User: The target is the Damage-control phosphatase ARMT1-like metal-binding domain-containing protein from Oscillospiraceae, possibly one domain of it: MLMHHACMLCNLNQVYRVIRLLDMDEEEELRLSVKRSEDPLCGALRLAAAGNQIDFAGSREVRFVMEEVYHRMNGMLAVDDSGQLFKDLKDAKSVLYIGDNCGEIVLDKLFIEEIRKQYPDLSVTYGVRGEPIVNDVTILDARMTGMERVAEVIENGSGALGTVLSDTSLQFRNVFEKADVIISKGQGNFESLSECTDKNIYHLMMVKCERIAGILKAPVGELICCHGVR
The starting binder, an 80-residue minibinder: GVPMVEKQIKEFKRTANSILNKGRKGMPLEDVKAELRPLARNLHIFMLDNFSIIDANQKLSDMIAEILASIIDYLEEKMQ

A model of the two together, with the target as the first chain:
Amino acid sequence: MLMHHACMLCNLNQVYRVIRLLDMDEEEELRLSVKRSEDPLCGALRLAAAGNQIDFAGSREVRFVMEEVYHRMNGMLAVDDSGQLFKDLKDAKSVLYIGDNCGEIVLDKLFIEEIRKQYPDLSVTYGVRGEPIVNDVTILDARMTGMERVAEVIENGSGALGTVLSDTSLQFRNVFEKADVIISKGQGNFESLSECTDKNIYHLMMVKCERIAGILKAPVGELICCHGVR
Amino acid sequence: GVPMVEKQIKEFKRTANSILNKGRKGMPLEDVKAELRPLARNLHIFMLDNFSIIDANQKLSDMIAEILASIIDYLEEKMQ
Repeated sequence: MLMHHACMLCNLNQVYRVIRLLDMDEEEELRLSVKRSEDPLCGALRLAAAGNQIDFAGSREVRFVMEEVYHRMNGMLAVDDSGQLFKDLKDAKSVLYIGDNCGEIVLDKLFIEEIRKQYPDLSVTYGVRGEPIVNDVTILDARMTGMERVAEVIENGSGALGTVLSDTSLQFRNVFEKADVIISKGQGNFESLSECTDKNIYHLMMVKCERIAGILKAPVGELICCHGVR
Repeated sequence: GVPMVEKQIKEFKRTANSILNKGRKGMPLEDVKAELRPLARNLHIFMLDNFSIIDANQKLSDMIAEILASIIDYLEEKMQ
């Protein structure tokens, strides 16, 4: 039924449908949305924190929901240490960006692109799981998405969930120890790295359960950028 | 402001109708899609840049919806 009272969020969903029907590059259109926002660096951070909750790559023939992209780019972080993160990045020579799952790598890449634009001399390393496994982000995923064009990609040498440092390779641990800043994606990395109090770690994630909500004092469903465990 | 945004939306509508009319007159689907791609990108950017103004004015929001509907209807019909 034709509606006489279309809202602009509905219109954003419909232009995405046109983009799909025209076989346009969905990643490139998402990149344009970030670039046209008032603060592309912060907007990209918020999208990265949202992770796979932004259903644009399609788990099934699922629709990319531009309404969610717009809301998340322009929304709030329930825990927001991003200002300090950006101050630290300005002074840093190196950042290790620890990925979580393959459904999020495009958003990680867009955020790394904005980081490199703002801090062009910063060395960026993207950490992935060890040997290829189906669901976790791997070096194959990094190649297929073009992550190697914006970051040096290293494997952590482990198949464990999260980042269990004792299971990682000596090479990964050396990079981890030497990084001036660490950006860590997802709840698994949050939990497994919680005791690394001597490292400069910023966790990006959505709060997915009540236990984490209690720890972070942030409601389930909210986005966070958290320096350490707090 | 609102008058300039409305003028630009009318220009998007004229451009979309011109392209769709070429399709109705026999332009191959792939050529129609090629002309629609820059229009779709420019419309997307325009909507992002003027979101608050358009959202506050139901007439403007409805005009955008009509452009998008006409493109979608054409593409879905021809791609069947």
Nobody has measured binding here; every structure and every effect we discuss comes from a structure prediction model. The first variant is L48F/F51W/S61T, with 48 and 51 on the binder's helix 2 and 61 on helix 3. How does it compare with the start?

Expert: Computed binding is essentially unchanged, so the start remains the current lead. Binder L48 touches only target S33, while F48 also reaches L12, Y70 and M73. W51 keeps F51's contacts with M8, L9, L12 and Y70 and adds an H-bond to Y70. On the other side of the ledger, S61's side chain H-bonds to N11 and to the backbone of A6, and T61 gives up both, though its own backbone still H-bonds to N11 and it now touches A6, C7 and M8. D55 also loses its H-bond to the backbone of M8. The gains and losses may offset each other.

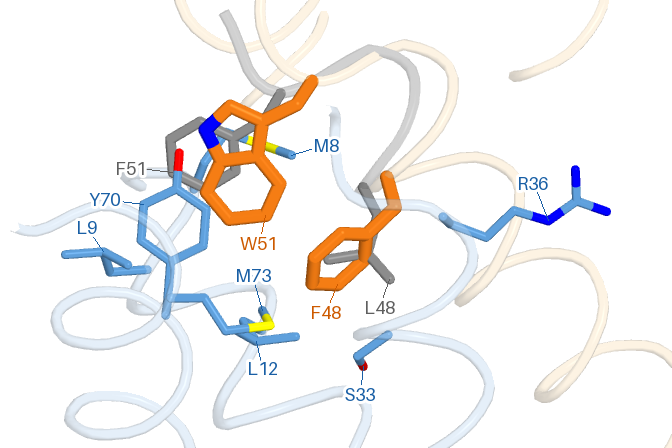
The mutations L48F and F51W near target residues L12, S33, Y70 and M73, with the old side chains gray, the new ones orange and the target's residues blue. The close-ups each come from a single predicted structure, whose polar contacts are dashed; some don't hold up in repeat predictions, and the text doesn't count them.

User: Next is H44Y/F51S/L68V. Position 44 is mid-helix 2 and 68 is on helix 3. What happens?

Expert: This variant is inferior by the score, and none of it is carried forward. H44 rests on target V15 and E29 and H-bonds to E29. Y44 trades E29 for L12, L32 and M66, plus an H-bond to S33. S51 retains only M8 of the four residues F51 covers, and V68 loses N11 while keeping Q14 and V15. Serine is small and polar, so it probably fills this greasy patch poorly, but the three mutations can't be separated.

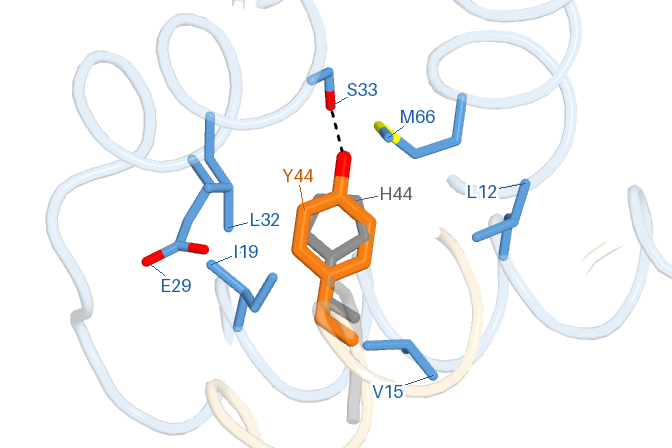
The mutation H44Y beside target residues V15, E29, L32 and S33.

User: What about R14K/E77K, on helices 1 and 3?

Expert: No real change is predicted, and the current lead stays the start. Neither position has a steady contact with the target before or after. Elsewhere, D62 picks up H4 and I45 loses R36. R14K preserves a positive charge and E77K reverses a negative one, yet so far from the interface neither seems to matter much.

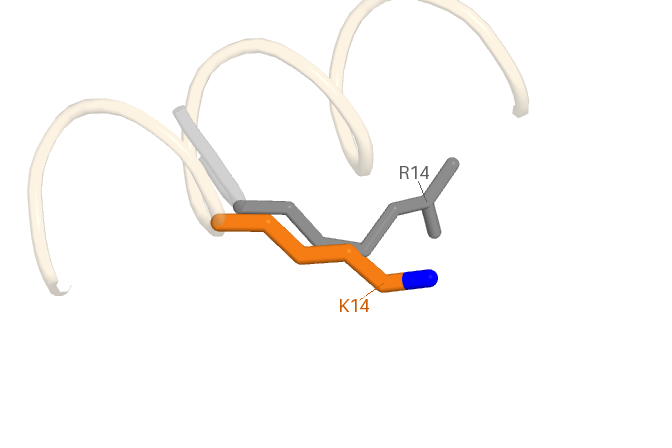
The mutation R14K, with no target residue close enough to be drawn.

User: Then R37I/L68I. What do R37 and L68 do in the lead, and does isoleucine serve at both?

Expert: The pair is computed to be strongly unfavorable: the model no longer settles on a reliable placement for the binder, so there are no new contacts to read. In the lead, R37 on helix 2 lies against target L22 and M24 and H-bonds to the backbone of L22, while L68 sits against N11, Q14 and V15. Isoleucine at 37 has neither the charge nor the H-bonding ability of arginine, which may contribute. The share due to L68I is unknown.

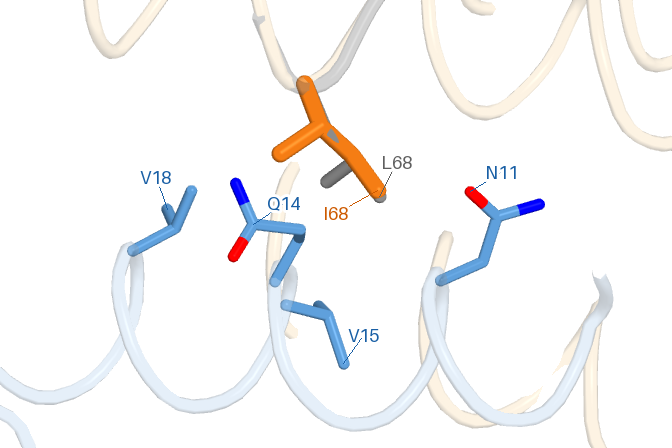
The mutation L68I, laid onto the earlier design's pose, near target residues N11, Q14 and V15.

User: R37F/H44W/I72N puts two aromatics on helix 2 and a polar residue on helix 3. Is that any better?

Expert: It is predicted to diminish binding severely, again with no dependable placement. At stake are R37's contacts with L22 and M24, H44's with V15 and E29, and I72's with Q14, R17, V18 and L21. Phenylalanine, like isoleucine, removes the positive charge at 37, a plausible part of the problem. The data don't say which mutation does the damage.

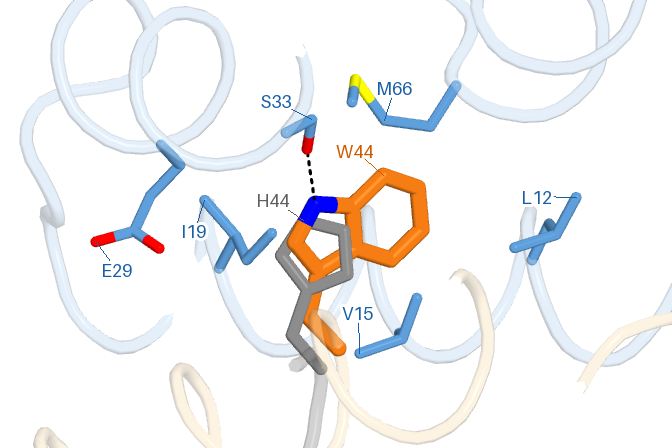
The mutation H44W near target residues V15, E29, S33 and M66.

User: Now K33R/L48I/L68N. Position 33 is near the start of helix 2. Does this one move the lead?

Expert: No; the score barely shifts, and the start is still the current lead. K33 touches L22 and forms a salt bridge with D23. R33 keeps both and adds an H-bond to the backbone of L21, as its positive charge and extra H-bonding groups would allow. I48 touches S33 just as L48 does. N68 holds Q14 and V15 but drops N11, while the backbone of A65 gains an H-bond to N11 and D55 loses its H-bond to the backbone of M8.

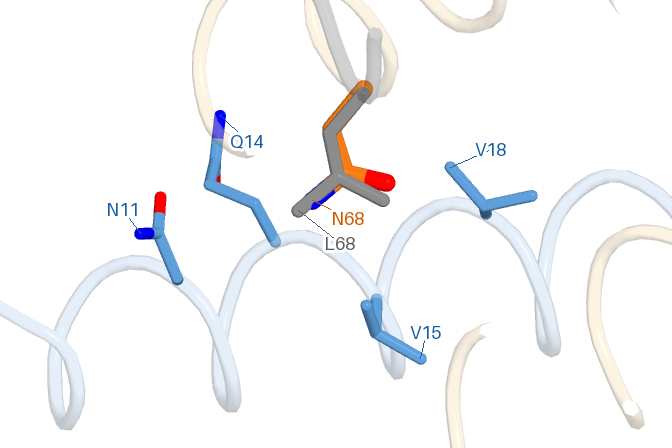
The mutation L68N near target residues N11, Q14 and V15.

User: H44N/F51W pairs a smaller polar residue with a larger aromatic. How does it fare?

Expert: Computed binding goes up, and both mutations are carried into a new current lead. N44 still touches V15 but gives up E29. W51 retains M8, L9, L12 and Y70 and H-bonds to Y70. Tryptophan offers a broad aromatic surface together with an N–H, so it can do both jobs. Still, F51W brought no net gain in its earlier company, so the credit belongs to the pair. The D55 H-bond to M8's backbone is lost here too.

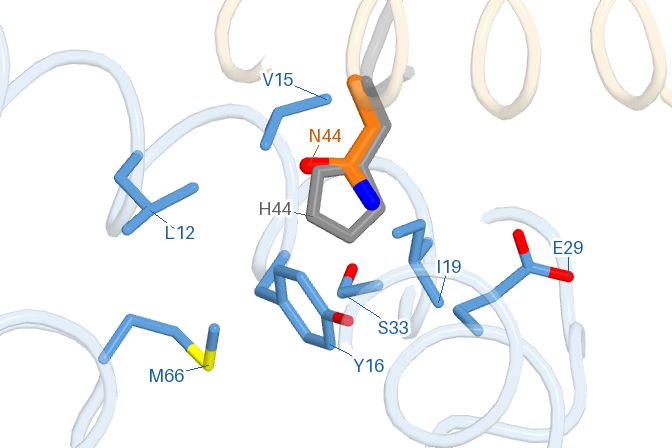
The mutation H44N near target residues V15, Y16, E29 and S33.

User: Against that lead, what does R37T/I45V/I64L do? Position 45 is on helix 2 and 64 on helix 3.

Expert: It is computed to be unfavorable, so the lead is unchanged. T37 keeps M24 but loses L22 and the H-bond to its backbone, in line with threonine being shorter and uncharged. V45 continues to touch R36, and L64 moves from N11 to M8. The clearest loss is at 37, though the other two mutations may contribute.

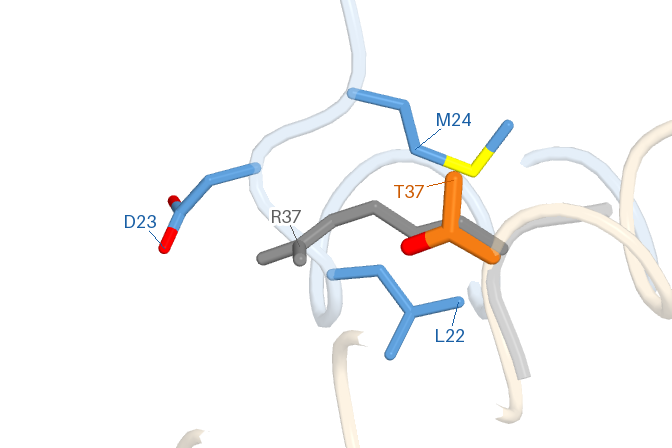
The mutation R37T near target residues L22, D23 and M24.

User: K33I/I54Y/I72W makes bigger changes: an uncharged 33, and aromatics at 54 on helix 2 and 72 on helix 3. What is the result?

Expert: By the score it is far inferior, and the predicted placement becomes unreliable. In the lead, K33 contacts L22, pairs with D23 and H-bonds to the backbone of L21; I54 touches M8; I72 spans Q14, R17, V18 and L21. Isoleucine at 33 can supply neither the charge nor the H-bond. How much each aromatic adds to the failure can't be told.

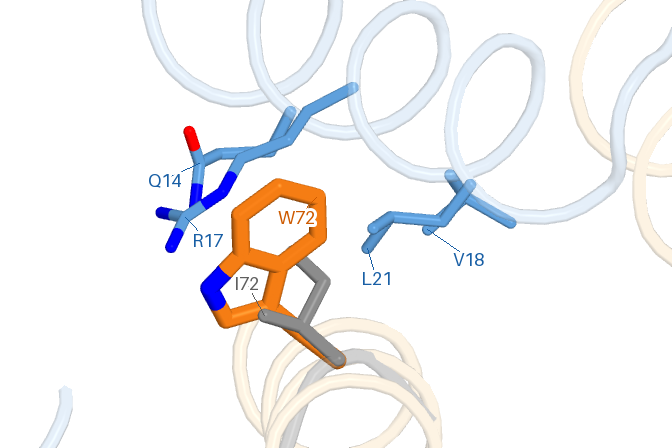
The mutation I72W, laid onto the earlier design's pose, near target residues Q14, R17, V18 and L21.

User: And L36V/A65L/L68F, one mutation on helix 2 and two on helix 3?

Expert: Computed binding goes down sharply, although this time the binder's placement holds. V36 still meets L22. A65 makes only slight contact with M3, A6 and N11, whereas L65 sits against N11 and its backbone H-bonds there. F68 keeps Q14 and V15 but loses N11. Further off, K33 and S61 lose their H-bonds to the backbones of L21 and A6, and A40 loses M24. Added bulk at 65 and 68 may crowd helix 3, but the contacts don't fully explain so large a drop.

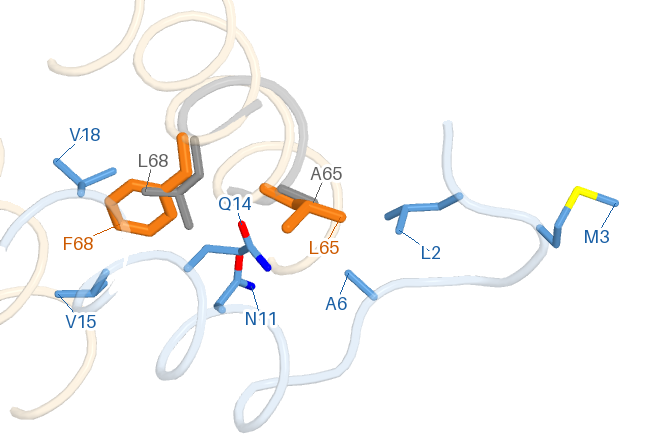
The mutations L68F and A65L near target residues A6, N11, Q14 and V15.

User: R37K/L48F/D49S all fall on helix 2. What do they do to the H44N/F51W lead?

Expert: They are predicted to boost binding, and all three join the current lead. K37 loses the H-bond to L22's backbone but keeps its contacts with L22 and M24, and its positive charge. F48 reaches well beyond S33, to L12, L30, V34, S37 and M73, a mostly greasy setting that should suit an aromatic ring. S49 replaces D49's salt bridge with R36 by an H-bond to R36's backbone. N44 now touches Y16 and I19 and H-bonds to Y16. There are costs: K33 loses its H-bond to L21's backbone, and W51 loses L9 and its H-bond to Y70. No single mutation can claim the gain.

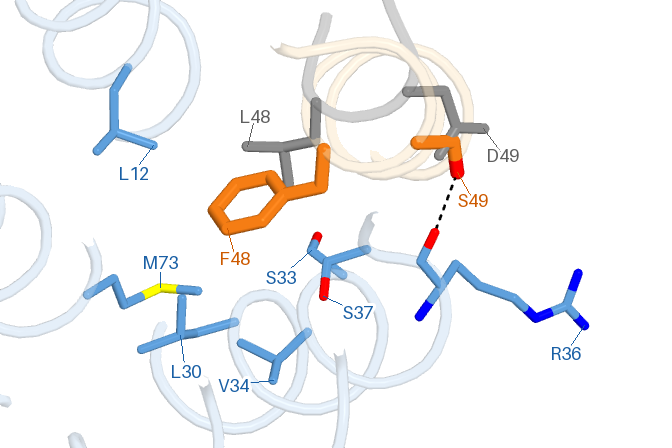
The mutations L48F and D49S near target residues L12, V34, R36 and M73.

User: On that lead, how does K10E/I45A/S61T score? Position 10 is on helix 1.

Expert: It is inferior. Position 10 has no steady target contact either way. I45 touches L32 and R36, and the smaller A45 keeps only R36. T61 again swaps S61's side-chain H-bonds for contacts with A6, C7 and M8. W51 recovers L9 and its H-bond to Y70, but F48 loses L30. Lost greasy contact at 45 and lost H-bonds at 61 are both possible reasons.

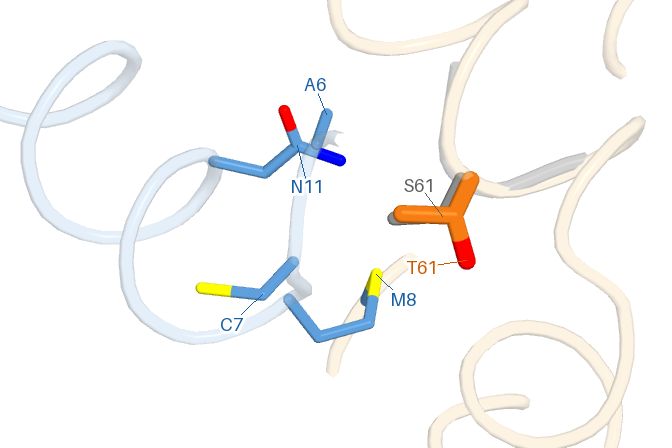
The mutation S61T near target residues A6, C7, M8 and N11.

User: I45A returns in I45A/A65S. Does different company matter?

Expert: Here the score stays about level, and the lead is kept as it was. A45 loses L32 and keeps R36, but its backbone H-bonds to S33. S65 preserves the backbone H-bond to N11 and adds a side-chain H-bond to Q14, as a small hydroxyl can. Those new H-bonds may compensate for the lost contact, so I45A looks tolerable in at least this setting.

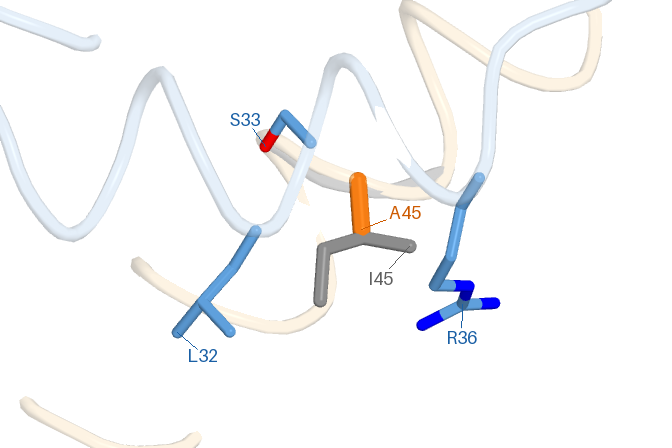
The mutation I45A near target residues L32, S33 and R36.

User: K33R/Q58I/I72N brings back two earlier mutations and adds Q58I on helix 3. What now?

Expert: This variant is superior by the score, and its three mutations enter the current lead. R33 H-bonds to the backbone of L21 and still touches L22, though the salt bridge with D23 goes. I58 stays against H5 but loses Q58's H-bond to A6's backbone. N72 exchanges contacts with Q14, R17 and V18 for H-bonds to both the side chain and the backbone of Q14, a natural match between polar groups. D55 gains an H-bond to Y70. I72N sat in a failed variant earlier, so it is evidently not ruinous by itself in this background.

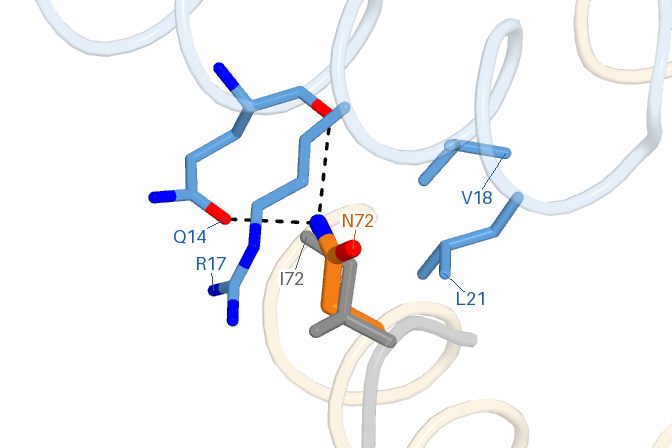
The mutation I72N near target residues Q14, R17, V18 and L21.

User: And K37E/A65I/N72Y against this lead?

Expert: It is computed to be highly unfavorable, with no trustworthy placement, and nothing is carried forward. The lead's K37 touches L22 and M24, A65's backbone H-bonds to N11, and N72 H-bonds to Q14. K37E reverses a charge, A65I adds bulk where the residue is small, and N72Y replaces a compact polar group with a large ring. Any of these could hurt; the variant doesn't isolate them.

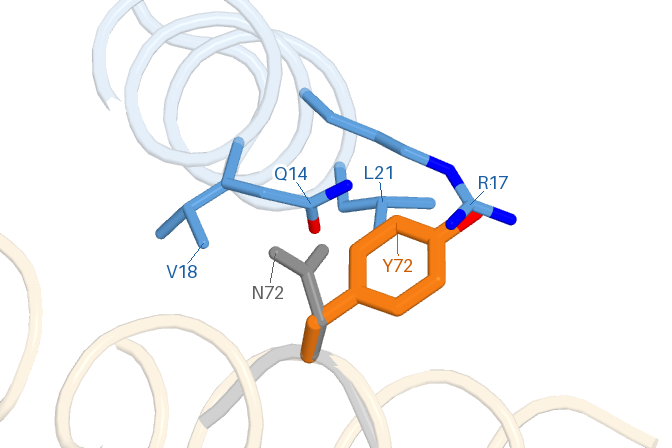
The mutation N72Y, laid onto the earlier design's pose, near target residues Q14, R17, V18 and L21.

User: Which design is best overall, then?

Expert: The lead that gained K33R/Q58I/I72N. Relative to the start it carries K33R/R37K/H44N/L48F/D49S/F51W/Q58I/I72N, and its computed binding is far better. Its sequence: GVPMVEKQIKEFKRTANSILNKGRKGMPLEDVRAELKPLARNLNIFMFSNWSIIDANIKLSDMIAEILASINDYLEEKMQ

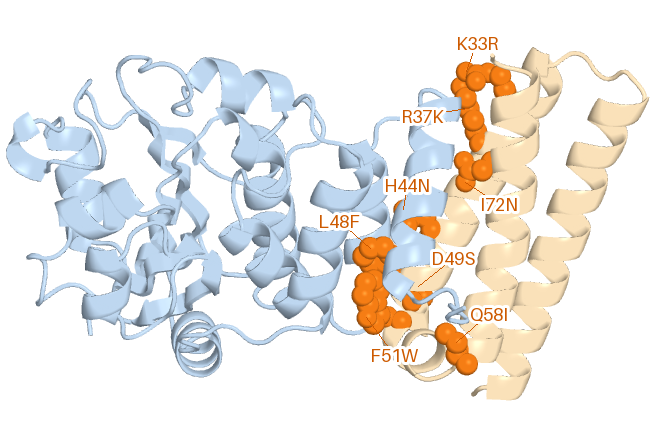
The whole final complex, with the target pale blue, the binder pale orange and the side chains that differ from the start shown as orange spheres.

User: What does this target want from a binder?

Expert: The predictions favor a helix 2 that is greasy at its center and positively charged toward its start. W51 and F48 carry the center: in the final model W51 covers M8, L12, Y70, M73 and N74, while F48 fills the area around L12, L30, V34 and M73. Aromatics suit both positions, and serine at 51 appears only in a weaker variant. M47 adds contacts with M8, N11, L12 and V15.

Near the start of helix 2, keep lysine or arginine at 33 and 37, beside L21, L22 and M24. Every uncharged or negative replacement tried there sits in a losing variant, though always with other mutations. R41's salt bridge with E29, never altered, is worth keeping. At 44, compact asparagine is favored, with modelled H-bonds to Y16 and S33; tyrosine and tryptophan occur only in losing combinations.

Helix 3 wants a close, modest fit. Keep 65 small: alanine or serine holds up, while leucine and isoleucine accompany large losses. Leucine at 68 remains the safest choice, since asparagine is merely neutral in company and valine, isoleucine and phenylalanine all appear in losers. Asparagine at 72 can H-bond to Q14, whereas the large aromatics tried there coincide with failure. Serine at 61 keeps its H-bonds to A6 and N11; threonine gives neutral or worse results. Most of these lessons come from grouped mutations, so testing them singly would be the sensible next step.